The target is S-adenosylmethionine decarboxylase proenzyme: MPWGKLAIINLYECYPDYLRDKKKIKKFIRELYKNINMNKVGKTIIKRFGKGPLRGYSAMQFIKTSSITAHFDEENNRAFIDIFSCKKFNEKRAEQFSKDFFKAKKSKIKILDRE

The starting binder is a nanobody, numbered sequentially along its chain: ELQLVESGGGLVQAGGSLTVSCAASGRSYSIAIMAWSRQAPGKERELVAGIFYDGTAYYADTVKGRFTISRDNAKNTLYLQMNSLKPEDTAMYYCAAIATRYTPGDEPKKYWGQGTQVTVSG

Every structure and effect on binding here is a computed prediction, a plausible guess rather than a measurement.

I98→V, in the binder's CDR3, is likely neutral for binding relative to the starting design. It trims one carbon from a branched side chain, but neither version settles reliably on the target, so there are no contacts to compare. The start remains the running best.

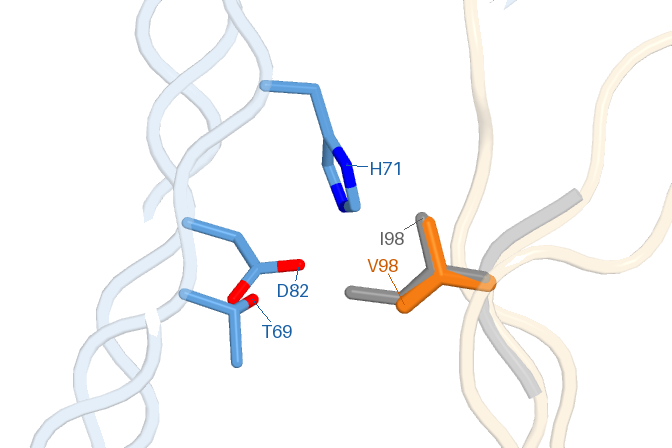
I98→V near target T69, H71 and D82, with the old side chain gray, the new one orange and target residues blue. In every panel, a dashed line is a polar contact in that particular model; the description keeps to bonds found in a majority of the models.

Relative to the running best, P108→W in CDR3 is predicted to make the nanobody a better binder. The complex now takes a definite shape, with the indole against target F49, H71 and F80. That aromatic patch presumably suits a broad ring better than a compact proline. We carry W108 forward.

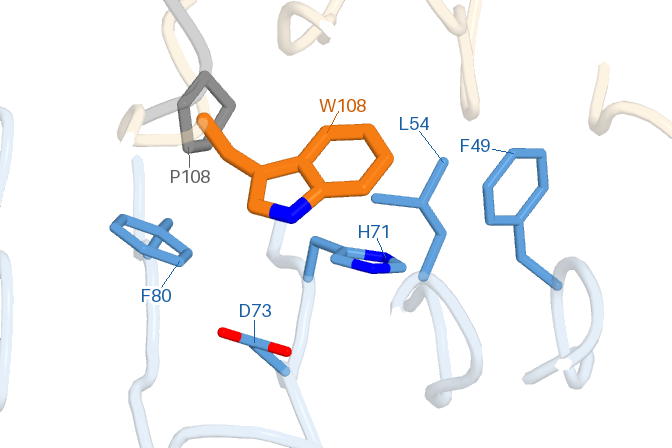
P108→W among target F49, L54, H71, D73 and F80.

Bearing Y59→F/Y102→M, the mutant is modelled to bind with about the same strength. CDR2 position 59 only grazes target F62 with either ring, and methionine at CDR3 position 102 rests on target L54 as tyrosine does. Binder Y58 loses a hydrogen bond to the backbone of target V41, perhaps offset by binder R45 no longer lying near the like charge of target R114. Neither change is kept.

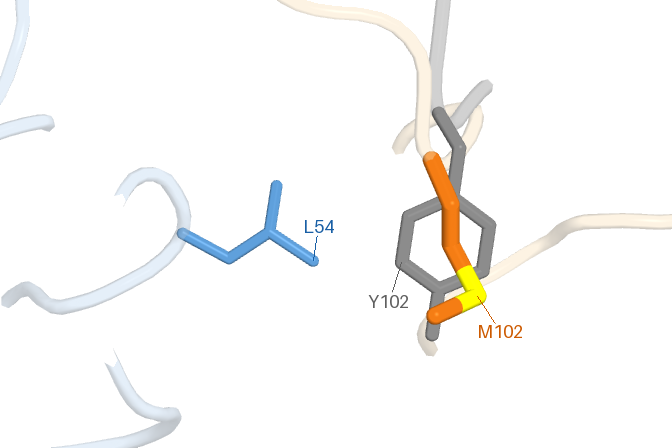
Y102→M beside target L54.

One would expect the I51→Y/D106→Q mutant to bind more weakly than the running best. Beforehand, CDR2 I51 brushes target M60 and the backbone of CDR3 D106 hydrogen-bonds to target R78; afterwards, the binder has no dependable placement. Glutamine could make the same backbone bond, so the bulky tyrosine is a plausible but unproven cause.

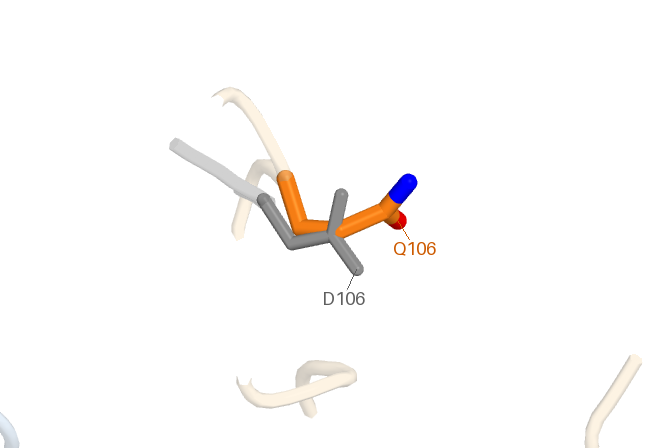
D106→Q, with no target residue close enough to draw.

The I51→V/W108→Y mutant's affinity is estimated to be lower than that of the running best. Its docking becomes uncertain too. Binder I51 hardly meets target M60, whereas W108 covers target F49, H71 and F80. A smaller, hydroxyl-bearing ring may suit that patch less well, although valine could also disturb the nanobody's own packing.

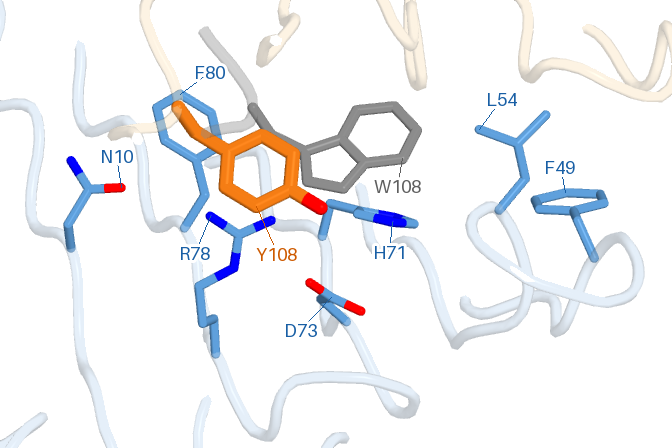
W108→Y with target residues including F49, H71 and F80.

T56→A/Y59→F, both in CDR2, is likely detrimental to binding relative to the running best. No well-defined complex emerges. Binder Y59 only skims target F62, and phenylalanine there is tolerated in an earlier mutant, so suspicion falls on shortening T56, which leans on target K47.

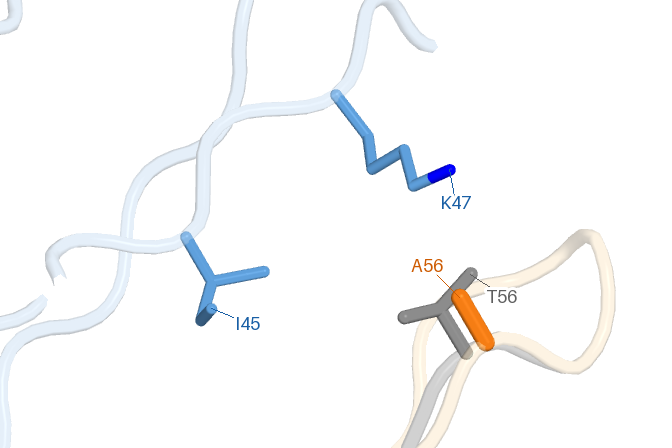
T56→A near target I45 and K47.

Relative to the running best, G50→F/I98→N is predicted to give an equivalent binder. In CDR2, phenylalanine reaches target I45, M60 and F62, where glycine scarcely meets the last two. Position 98 trades packing against target T69 for a hydrogen bond to target D82. Elsewhere the binder gains contacts with target P53 and L54, but its A32 and I33 lose their packing. Gains and losses seem to cancel, and the running best stands.

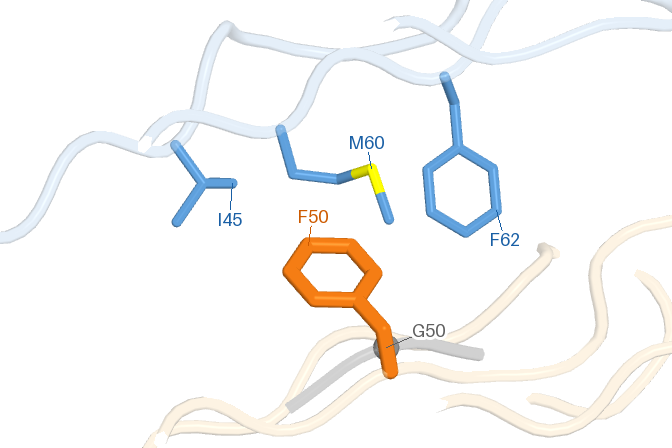
G50→F facing target I45, M60 and F62.

With S30→G/F52→Y/K110→L, the nanobody is expected to bind far less strongly. It can no longer be placed with confidence. In the running best, CDR1 S30 is marginal, CDR3 K110 lies against target D82, and CDR2 F52 nestles among target I45, K47, S58, A59 and M60. An added hydroxyl may fit that niche poorly, and leucine removes a positive charge beside an aspartate; either could matter.

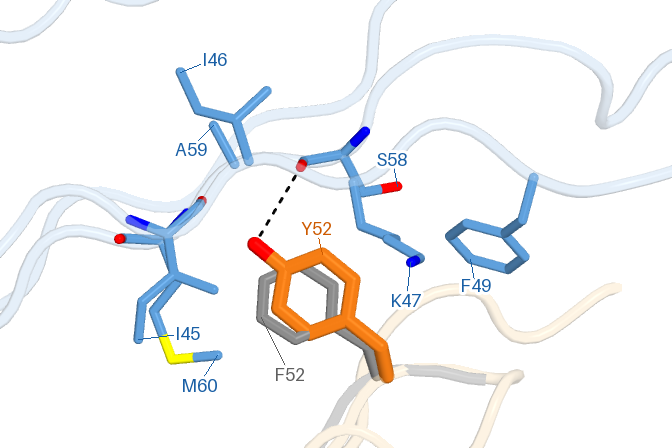
F52→Y with target residues including I45, K47, S58, A59 and M60.

One would expect Y53→D/T56→K to bind far more weakly than the running best. These CDR2 positions originally rest on target F49 and K47, respectively, and the mutant finds no clear binding mode. Aspartate takes away an aromatic partner for the phenylalanine, while lysine would put like charges together.

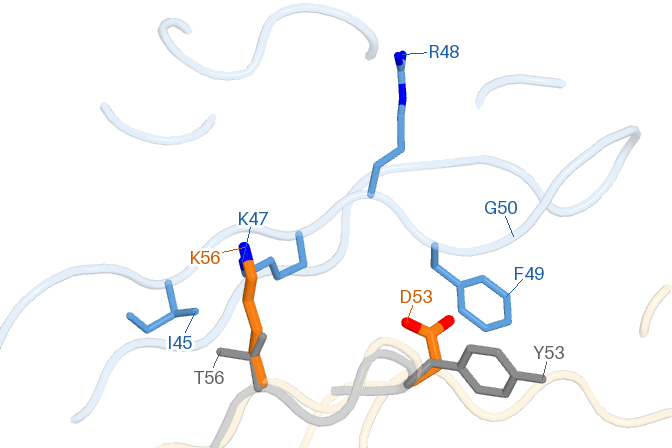
Y53→D/T56→K laid onto the earlier design's pose, near target I45, K47 and F49.

The affinity of I33→N/F52→W/Y58→D is estimated to be far below that of the running best. All three original residues touch target M60. CDR1 I33 also meets target S58, while CDR2 Y58 lies across target I45, Q61 and F62. Making two of them strongly polar and enlarging F52 probably spoils this hydrophobic cluster, but the mutant's placement is too uncertain to tell.

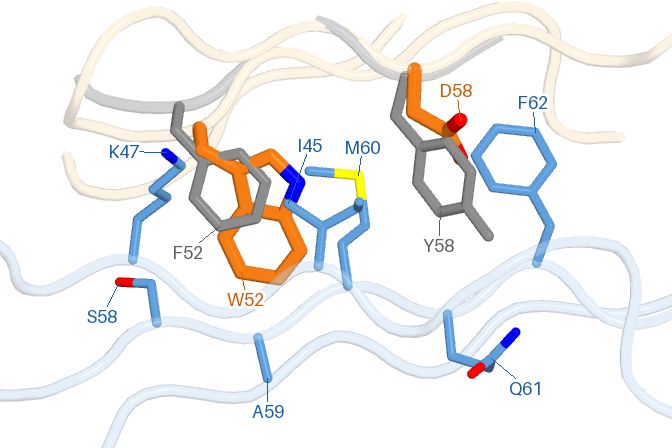
F52→W/Y58→D laid onto the earlier design's pose, near target I45, K47, M60 and F62.

Y58→L/T100→R is likely to benefit binding greatly relative to the running best. Leucine gives up the tyrosine's hydrogen bonds to the backbone of target V41 and K43 but keeps its hold on target I45, M60 and F62. In CDR3, a threonine that hardly reaches target L54 becomes an arginine with salt bridges to target D73 and E75, albeit near the like charge of target R78. Binder K110 also gains a salt bridge to target D82. The new charge pairs are the probable explanation, and both changes are carried forward.

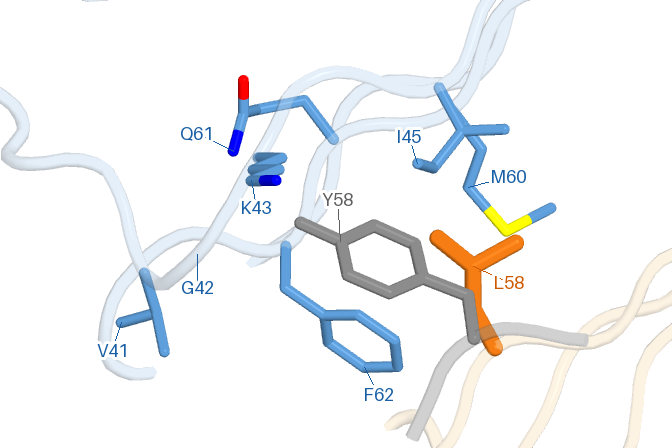
Y58→L with target residues including V41, K43, I45, M60 and F62.

Against this new running best, I98→S/D106→G is computed to make a better binder. Isoleucine's packing on target T69 and F80 gives way to a serine that touches and hydrogen-bonds to target H71. Position 106 keeps its backbone bond to target R78. Binder I33, E107 and K110 gain contacts with target H71, F80 and T69, respectively, while a few others lapse. Smaller side chains may let CDR3 settle more comfortably, and we keep both.

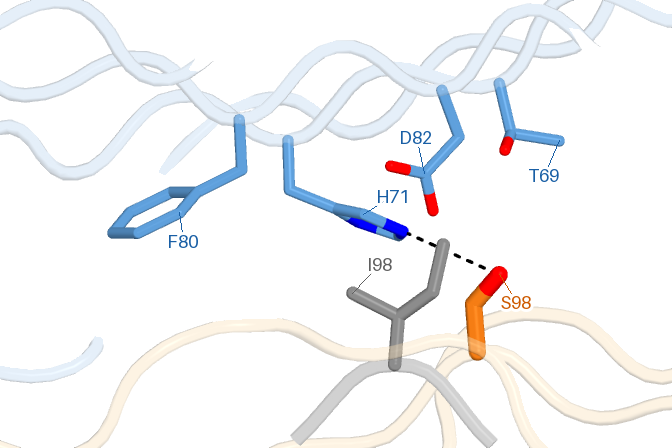
I98→S among target T69, H71, F80 and D82.

Bearing R100→W, the binder is predicted to bind less strongly. Tryptophan finds target L54 but gives up the salt bridge to target D73, and binder E107 loses a hydrogen bond to target Y12. This single change suggests that charge pairing is worth more here than hydrophobic bulk, so arginine stays.

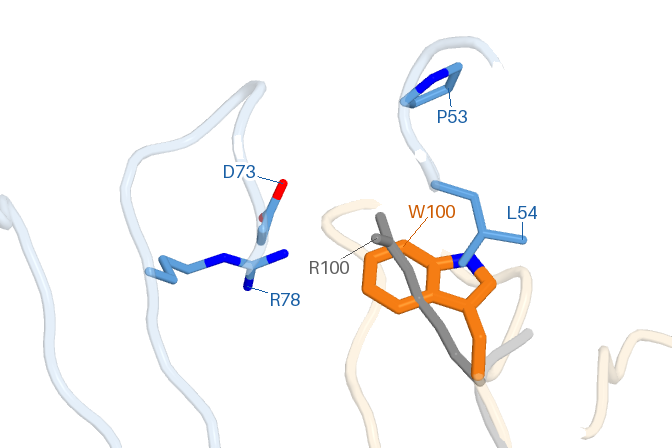
R100→W near target P53, L54, D73 and R78.

One would expect S98→G/W108→F to bind about as tightly as the running best. Glycine drops the hydrogen bond to target H71, and phenylalanine retains target H71 and F80 while letting go of F49. Apparently neither lost contact is essential, but with no clear gain, the running best is unchanged.

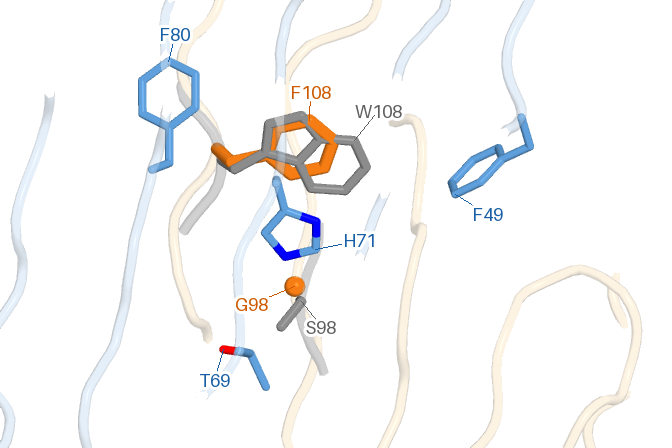
S98→G/W108→F with target F49, T69, H71 and F80.

The G105→A/G106→E mutant's affinity is estimated to be close to that of the running best. Both new CDR3 residues hydrogen-bond to target R78 through their backbones, which previously only position 106 does. Reliance on main-chain atoms may explain the tolerance, although the extra bond and new contacts with target L54 bring no evident gain. The glycines remain.

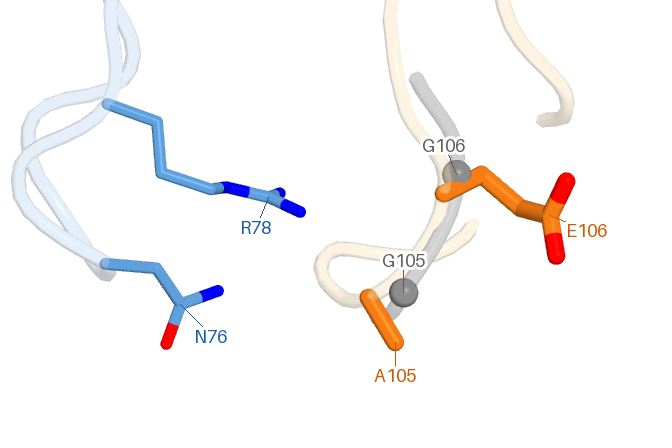
G105→A/G106→E beside target N76 and R78.

A32→Y/R100→Y/E107→M is likely very detrimental to binding relative to the running best. CDR1 position 32 still touches target F49, but tyrosine at 100 exchanges the salt bridge to target D73 for contact with target L54. Methionine at 107 stays on target F80 without glutamate's hydrogen bond to target Y12. These losses echo R100→W, though the bulk at 32 may also contribute.

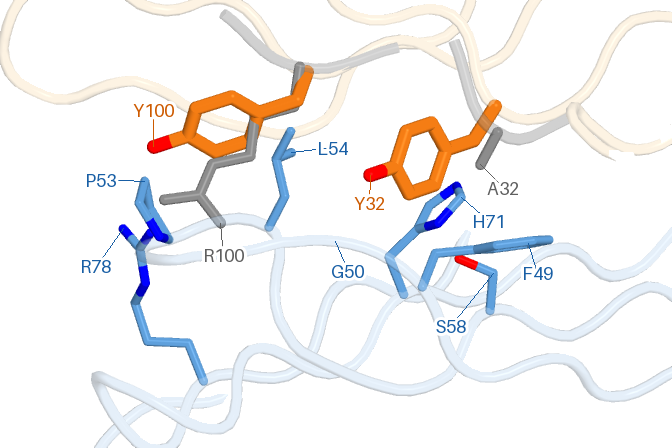
A32→Y/R100→Y with target residues including F49, L54, S58 and R78.

Relative to the running best, A32→N/R101→S/Y102→T is predicted to make a better binder. Asparagine keeps alanine's contact with target F49 and adds a hydrogen bond to target S58. In CDR3, position 101 has no steady partner before or after, and threonine at 102 still reaches target L54. Binder F52 and D54 close onto target F49 as W108 leaves it. The new hydrogen bond is an attractive explanation, though nothing isolates it, and all three changes are kept.

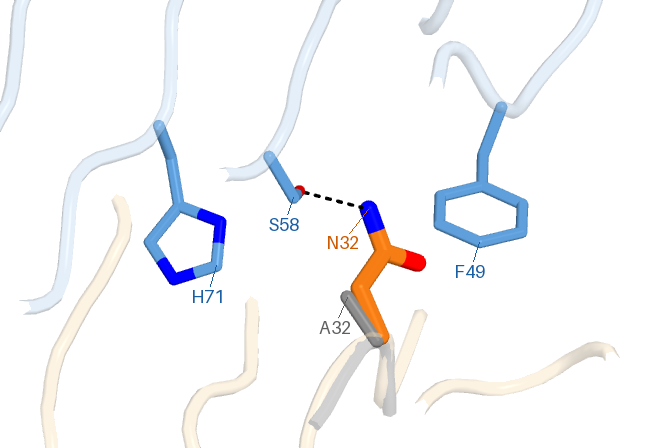
A32→N near target F49, S58 and H71.

This mutant is the best overall, carrying A32→N/Y58→L/I98→S/T100→R/R101→S/Y102→T/D106→G/P108→W, and is predicted to bind far better than the start.

Its sequence is: ELQLVESGGGLVQAGGSLTVSCAASGRSYSINIMAWSRQAPGKERELVAGIFYDGTALYADTVKGRFTISRDNAKNTLYLQMNSLKPEDTAMYYCAASARSTTPGGEWKKYWGQGTQVTVSG

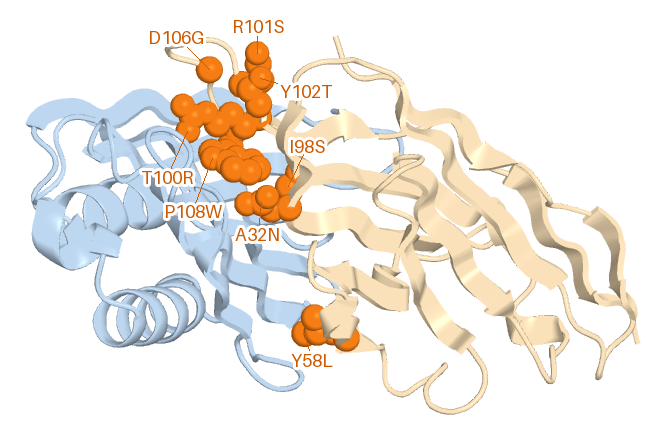
The whole final complex, with the target pale blue, the binder pale orange and side chains that differ from the start as orange spheres.

The predictions favor a binder that covers two hydrophobic patches on the target's strands. Target H71 and F80 call for an aromatic ring at binder position 108, either tryptophan or apparently phenylalanine. Target I45, M60 and F62 are served by binder I33, F52 and L58, with binder Y53 and T56 on neighboring target F49 and K47. Around these patches, the favored polar partners are arginine at 100 for target D73, glutamate at 107 for target N10 and Y12, lysine at 110 near target T69 and D82, and probably asparagine at 32 for target S58.

Binder positions 98, 102, 105 and 106 appear more forgiving. The predictions argue against replacing R100 with an aromatic residue and, less certainly because those changes come in groups, against altering I51, enlarging F52, putting acids at 53 or 58, or facing target K47 with another lysine.